The target is Omp10, an outer membrane lipoprotein from the Rhizobiaceae. The site is a patch of strands and neighboring loops that mixes hydrophobic, polar and charged side chains, and the binder is a nanobody. Every structure here is computed rather than measured, so read each effect on binding as a prediction.

Target sequence: MKIKTSILLLATAAALSACQSSPGPRPLPTIASAPTVDGTWSDPNGLISTFSAGKFDTRTTDGSNAILASGTYVTQPNGVVEISLFSNLKKTTSRVNCRLAGTSQLNCTADSGTQFSLARRG

Starting nanobody: QVQLQESGGGLVQPGGSLRLSCAASGFTLSDYYMSWVRQAPGEGREWVSSINGSDGSTYYADSVKGRFTIARDNVKNTLYLLMDSLKSDDTAVYYCARISDLPSRISWGQGTQVTVSS

The predicted pose of the binder on its target:
Amino acid sequence: MKIKTSILLLATAAALSACQSSPGPRPLPTIASAPTVDGTWSDPNGLISTFSAGKFDTRTTDGSNAILASGTYVTQPNGVVEISLFSNLKKTTSRVNCRLAGTSQLNCTADSGTQFSLARRG
Amino acid sequence: QVQLQESGGGLVQPGGSLRLSCAASGFTLSDYYMSWVRQAPGEGREWVSSINGSDGSTYYADSVKGRFTIARDNVKNTLYLLMDSLKSDDTAVYYCARISDLPSRISWGQGTQVTVSS
């Protein structure tokens, strides 16, 4: 096959043997990431929910910056975002399961059965 | 049925005091984030003060800090706003509001008029 012969002549780049211990893999992910829940989300009450680094909170926007709920989240392989939510109002923990709809809407169901949607802020 | 009924507004001279009340029915105040919000003529609504019903933490807008006090009576299921050192800028309709930890409609009262005039 013609290609092998040409490449072997370029094996004068065998001086590139020093590149055999080639640098570790480029740490650069070249694959575009799927949309994630990470970021800031708003609801009809004007509350702001923030998802970052596995941590979640919901705060007022009225200047008090009161945390009404906080907790943790994990995104499952099937795309479900499982939230363990502590209510600073009820003083109890509950679960909320959410799924992205596109890049800017988050559709959620609380373990009580309550359904709601969040819009990505911006 | 959730209801919020404000009362205690009126006409007062600058430097005077008023106590507003918000009687709540259909829910327990200590389970909710409760707020006072005011609206002056021709303006949007302005947040005044809030209380976390469960732990009693209180919050105030800078414009009222040190002059207004939010309080509650869990036996009467009633929210209060104690207003001291009133100024003409405090003239507004005052509303109480109930806010939950999950997305839901804010429940509002009908409002009570406060007028500060000499």

Numbering is sequential along each chain, not an antibody scheme. Each step mutates the parent sequence, meaning the best design so far.

## Step 1: Late CDR3

Q: Binder Arg105 grazes target Asn45, and Ile106 rests against it. What do R105W and I106L do?

A: The variant ranks lower and is dropped. No reliable pose emerges, so contacts cannot explain why.

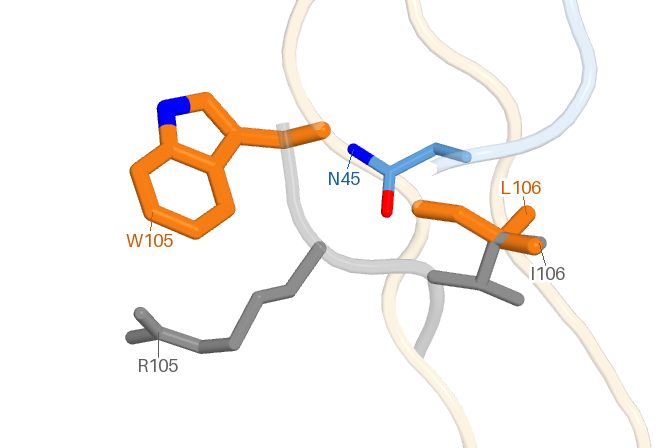
R105W and I106L near target Asn45, with old side chains gray, new ones orange and target residues blue. Only one of the repeated predictions is pictured each time, with dashes for its possible hydrogen bonds; the text follows the consensus of the predictions, so the two can differ.

## Step 2: Moving charges

Q: Binder Asp101 touches target Leu68 and Leu89, hydrogen-bonds to Ser87 and forms a salt bridge with Lys90. Binder Asp31 and Ser35 make only glancing contact. How do D31Y, S35D and D101Y fare?

A: They are predicted to be strongly deleterious. The pose is uncertain, but losing the salt bridge or adding an acid near target Asp62 could contribute.

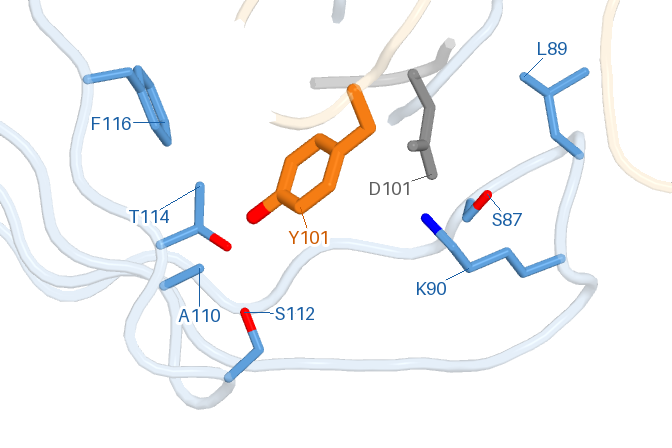
D101Y laid onto the parent's pose, near target Ser87, Leu89 and Lys90.

## Step 3: Hydrophobic replacements

Q: Binder Ser54 hydrogen-bonds to the target backbone at Asn88 and Leu89, while Asp101 engages target Ser87 and Lys90. What follows from S54L and D101V?

A: The modelled interface deteriorates. Leu54 meets target Leu89 and Lys91, and Val101 meets target Leu68 and Ala69, but this packing apparently cannot repay the lost polar bonds.

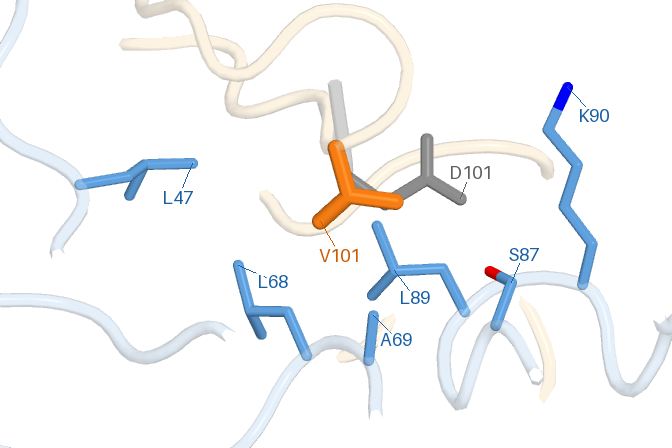
D101V among target Leu68, Ala69, Ser87 and Lys90.

## Step 4: Glycine in CDR3

Q: Binder Ser104 hydrogen-bonds to target Asn45 through its backbone. What happens with S104G?

A: It is inferior by the score. Gly104 keeps that bond and adds one to target Asp43, so the contacts offer no explanation. Extra loop flexibility is one possible cost.

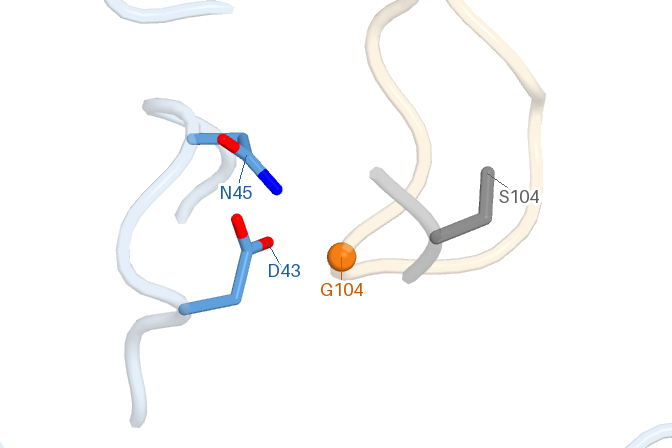
S104G near target Asp43 and Asn45, with the old binder laid onto the new pose.

## Step 5: Two aromatics

Q: Binder Ser100 skims target Leu47, Leu68 and Leu89, and Ile106 touches target Asn45. What about S100W with I106F?

A: The pair ranks far lower. There is no trustworthy pose, though the large rings may disturb the shape of CDR3.

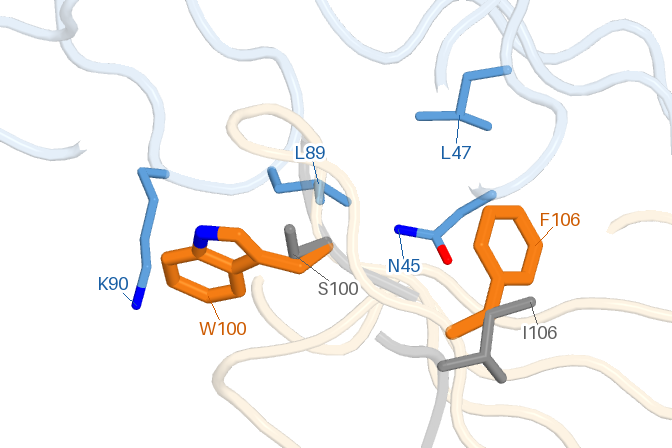
S100W and I106F with target Asn45, Leu47, Leu89 and Lys90.

## Step 6: Replacing rings

Q: Binder Tyr33 lies against target Thr60, Ala66, Leu68 and Leu89. Tyr59 covers target Ser64 and Ala66, and Pro103 meets target Asp43 and Phe116. How do Y33M, Y59L and P103T compare?

A: They are predicted to be deleterious, and the starting design remains the parent sequence. The pose is unresolved, but replacing rigid rings plausibly loosens the fit.

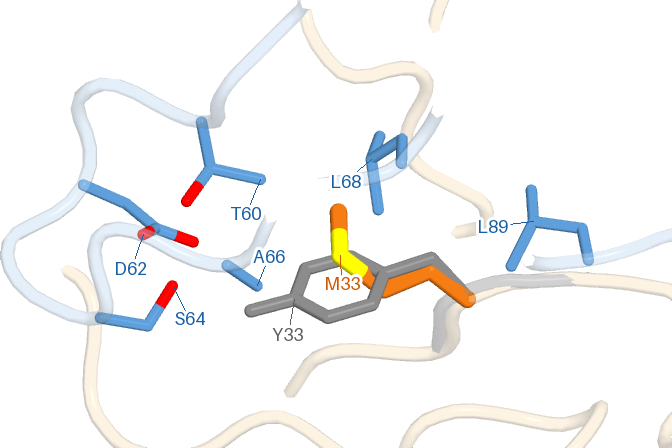
Y33M laid onto the parent's pose, near target Thr60, Ala66, Leu68 and Leu89.

## Step 7: A CDR1 pair

Q: Besides packing, binder Tyr33 hydrogen-bonds to target Ser64, while Ser30 hardly reaches target Leu89. What do S30Q and Y33W bring?

A: The modelled interface improves, and both mutations carry forward. Trp33 sits against target Thr60, Ala66 and Leu68, and both it and binder Ser35 hydrogen-bond to target Asp62. Gln30 has no stable contact, making the tryptophan the likelier contributor, though neither is tested alone.

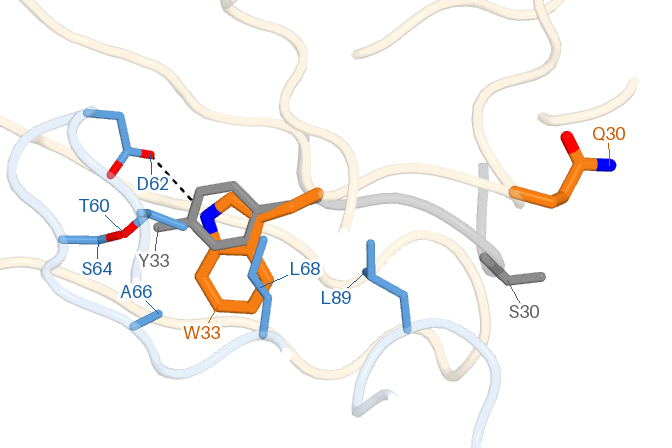
Y33W and S30Q with target Thr60, Asp62, Ala66 and Leu68.

## Step 8: Position 99

Q: Binder Ile99 now leans on target Thr60 and Asp62. What does I99R do?

A: It ranks far higher and joins the parent sequence. Arg99 hydrogen-bonds to the backbone of target Asn45 and lies along Leu47, while binder Trp33 and Ser35 lose their bonds to target Asp62. Arginine probably suits this spot because its hydrocarbon stem can cover a leucine while its tip reaches a backbone carbonyl.

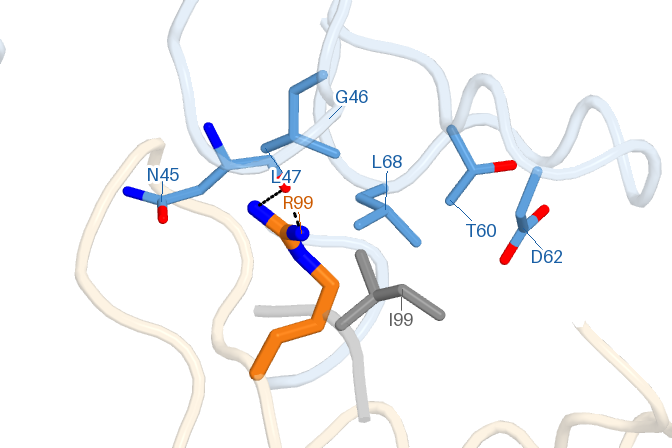
I99R with target Asn45, Leu47, Thr60 and Asp62.

## Step 9: Branched side chains

Q: Binder Arg99 spans target Asn45 and Leu47, and Ser100 brushes target Leu68 and Leu89. How do R99I and S100T perform?

A: The modelled interface deteriorates sharply. Ile99 returns to target Asp62, and Thr100 remains marginal. The hydrogen bonds to Asp62 reappear but seemingly cannot replace the arginine's contacts.

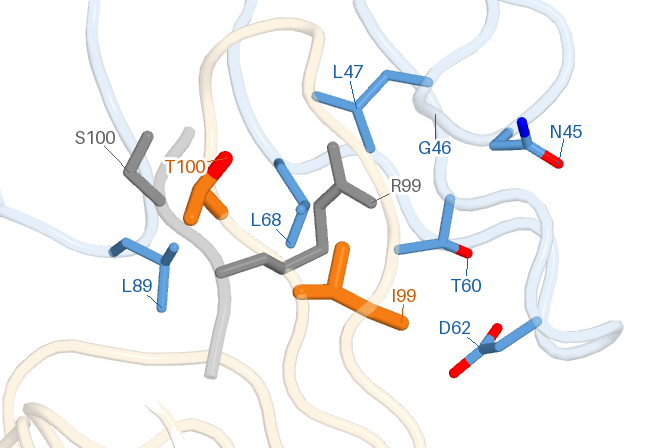
R99I and S100T with target Asn45, Leu47, Asp62 and Leu68.

## Step 10: Positions 33, 99 and 100

Q: Binder Trp33 covers target Thr60, Ser64, Ala66, Leu68 and Leu89. Arg99 holds target Asn45, and Ser100 touches little. What comes of W33Y, R99I and S100Q?

A: This variant is far inferior by the score. It has no dependable pose, but arginine loss is again a suspect.

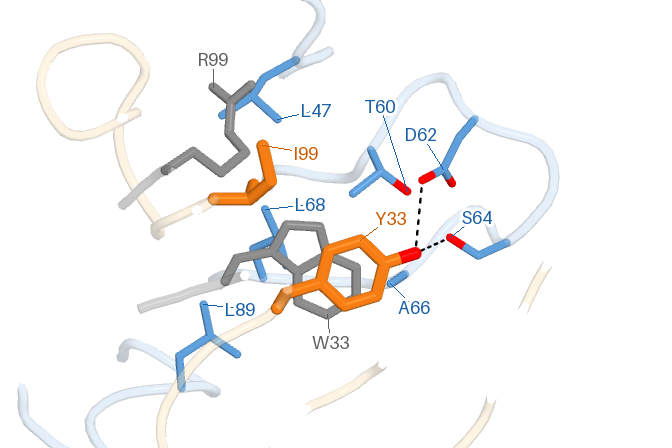
W33Y and R99I with target Leu47, Thr60, Asp62 and Leu68.

## Step 11: Positions 33, 99 and 105

Q: Binder Trp33 and Arg99 start with those same contacts, and Arg105 only grazes target Asn45. What if W33Y and R99I come with R105A?

A: The combination ranks far lower. Tyr33 keeps most of the packing, Ala105 has no lasting contact, and Ile99 touches target Leu47 and Leu68 without bonding to Asn45. Hydrophobic contact alone seems insufficient at binder position 99.

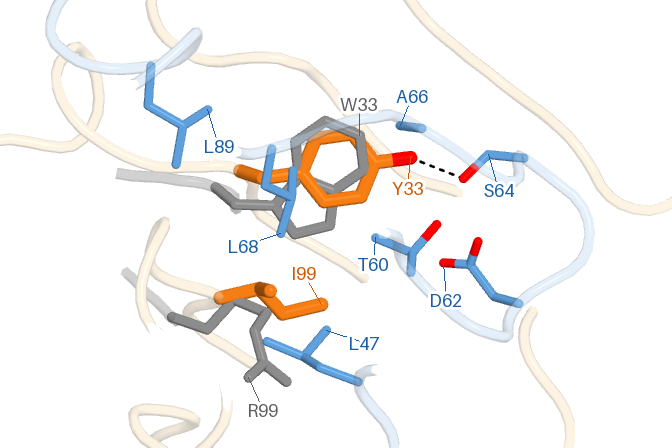
W33Y and R99I beside target Leu47, Ala66, Leu68 and Leu89.

## Step 12: Conservative swaps

Q: Binder Asn52 and Ser54 hydrogen-bond to the target backbone at Asn88 and Leu89 respectively, and Asp31 skims target Leu89. What do D31E, N52Q and S54A change?

A: They are predicted to be neutral and are not kept. Gln52 preserves the Asn88 bond, and Ala54 bonds to Leu89 backbone to backbone. Glu31 reaches target Lys90 as binder Asp101 loses its salt bridge, so gains and losses may cancel.

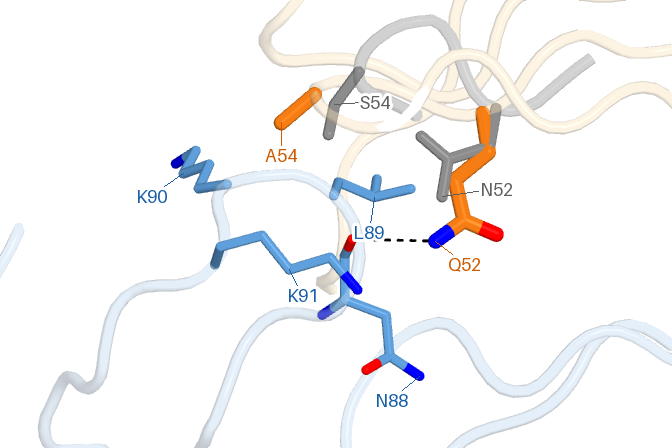
N52Q and S54A with target Asn88, Leu89, Lys90 and Lys91.

## Step 13: Position 52

Q: Binder Asn52 bonds to the backbone of target Asn88. How does N52L fare alone?

A: It ranks lower. Leu52 contacts target Leu89 but gives up the hydrogen bond, and this particular shape may not fit well enough to compensate.

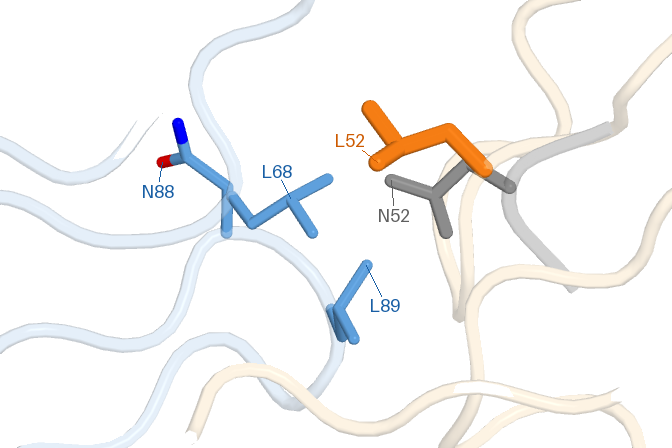
N52L with target Leu68, Asn88 and Leu89.

## Step 14: Positions 30, 100 and 104

Q: Binder Gln30 and Ser100 scarcely meet the target, while the Ser104 backbone bonds to target Asn45. What about Q30P, S100F and S104Q?

A: The ranking is essentially unchanged, so the parent sequence stays. Pro30 and Phe100 remain peripheral, and Gln104 keeps the backbone bond while touching target Thr114. These side chains probably contribute little.

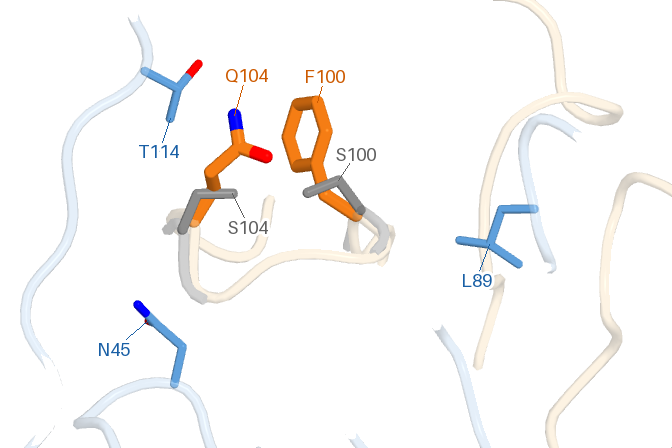
S104Q and S100F with target Asn45, Leu89 and Thr114.

## Step 15: Prolines and an amide

Q: Binder Asn52 bonds to target Asn88, Asp55 forms a salt bridge with target Lys91, and Pro103 nestles among target Asp43, Leu47, Phe116 and Leu118. What follows from N52P, D55N and P103A?

A: The set is predicted to be strongly deleterious. Without a reliable pose, a lost hydrogen bond, lost charge pairing and reduced packing all remain possible causes.

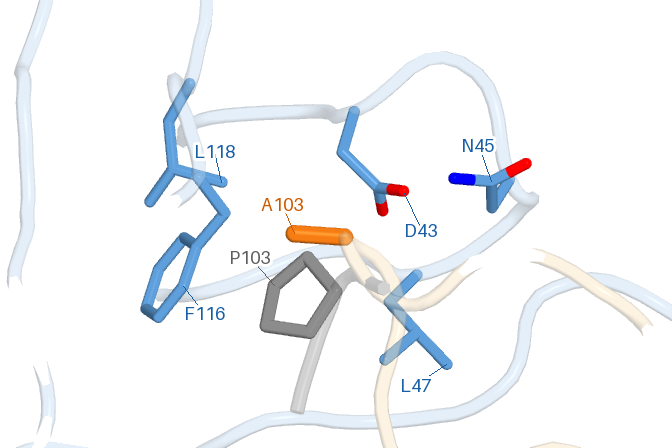
P103A laid onto the parent's pose, near target Asp43, Leu47, Phe116 and Leu118.

## Step 16: CDR1 and CDR2

Q: Binder Trp33 covers the patch around target Ala66, Asn52 bonds to target Asn88, and Gly53 has no stable contact. How do W33Y, N52I and G53S compare?

A: The variant is superior by the score, and all three are kept. Tyr33 hydrogen-bonds to target Asp62 and Ser64, Ile52 rests on target Leu89, and Ser53 stays unengaged. The tyrosine hydroxyl may help, or isoleucine may fit better than leucine, but no mutation is isolated. Unlike steps 10 and 11, this one pairs W33Y with an intact Arg99.

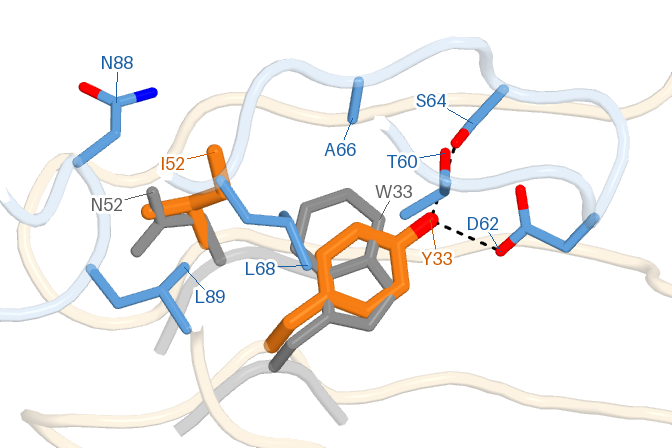
W33Y and N52I with target Asp62, Ser64, Asn88 and Leu89.

## What the predictions favor

Step 16 gives the best design, which ranks far above the start and differs from it by S30Q, N52I, G53S and I99R.

Final nanobody: QVQLQESGGGLVQPGGSLRLSCAASGFTLQDYYMSWVRQAPGEGREWVSSIISSDGSTYYADSVKGRFTIARDNVKNTLYLLMDSLKSDDTAVYYCARRSDLPSRISWGQGTQVTVSS

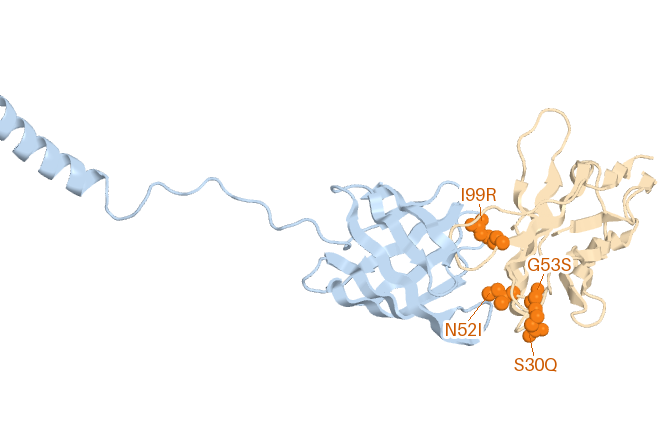
The final complex, with the target pale blue, the binder pale orange and side chains that differ from the start as orange spheres.

The predictions most clearly favor arginine at binder position 99, bonding to the backbone of target Asn45 while lying against Leu47 and Leu68. They also favor an aromatic at binder position 33 over target Thr60, Ala66 and Leu68. Binder Leu102 and Pro103 supply nonpolar cover for target Phe116, while Trp47 and Tyr59 flank target Ser64.

Acids at binder positions 55 and 101 complement target Lys91 and Lys90, although the evidence comes from combined mutations. Binder position 52 seems to depend on shape and context: asparagine, glutamine and isoleucine all appear in high-ranking designs, yet leucine alone ranks lower.

The models argue against reverting binder position 99 to isoleucine or putting glycine at 104. More tentatively, they disfavor replacing Asp101 or Pro103 and combining bulky hydrophobic substitutions in CDR3.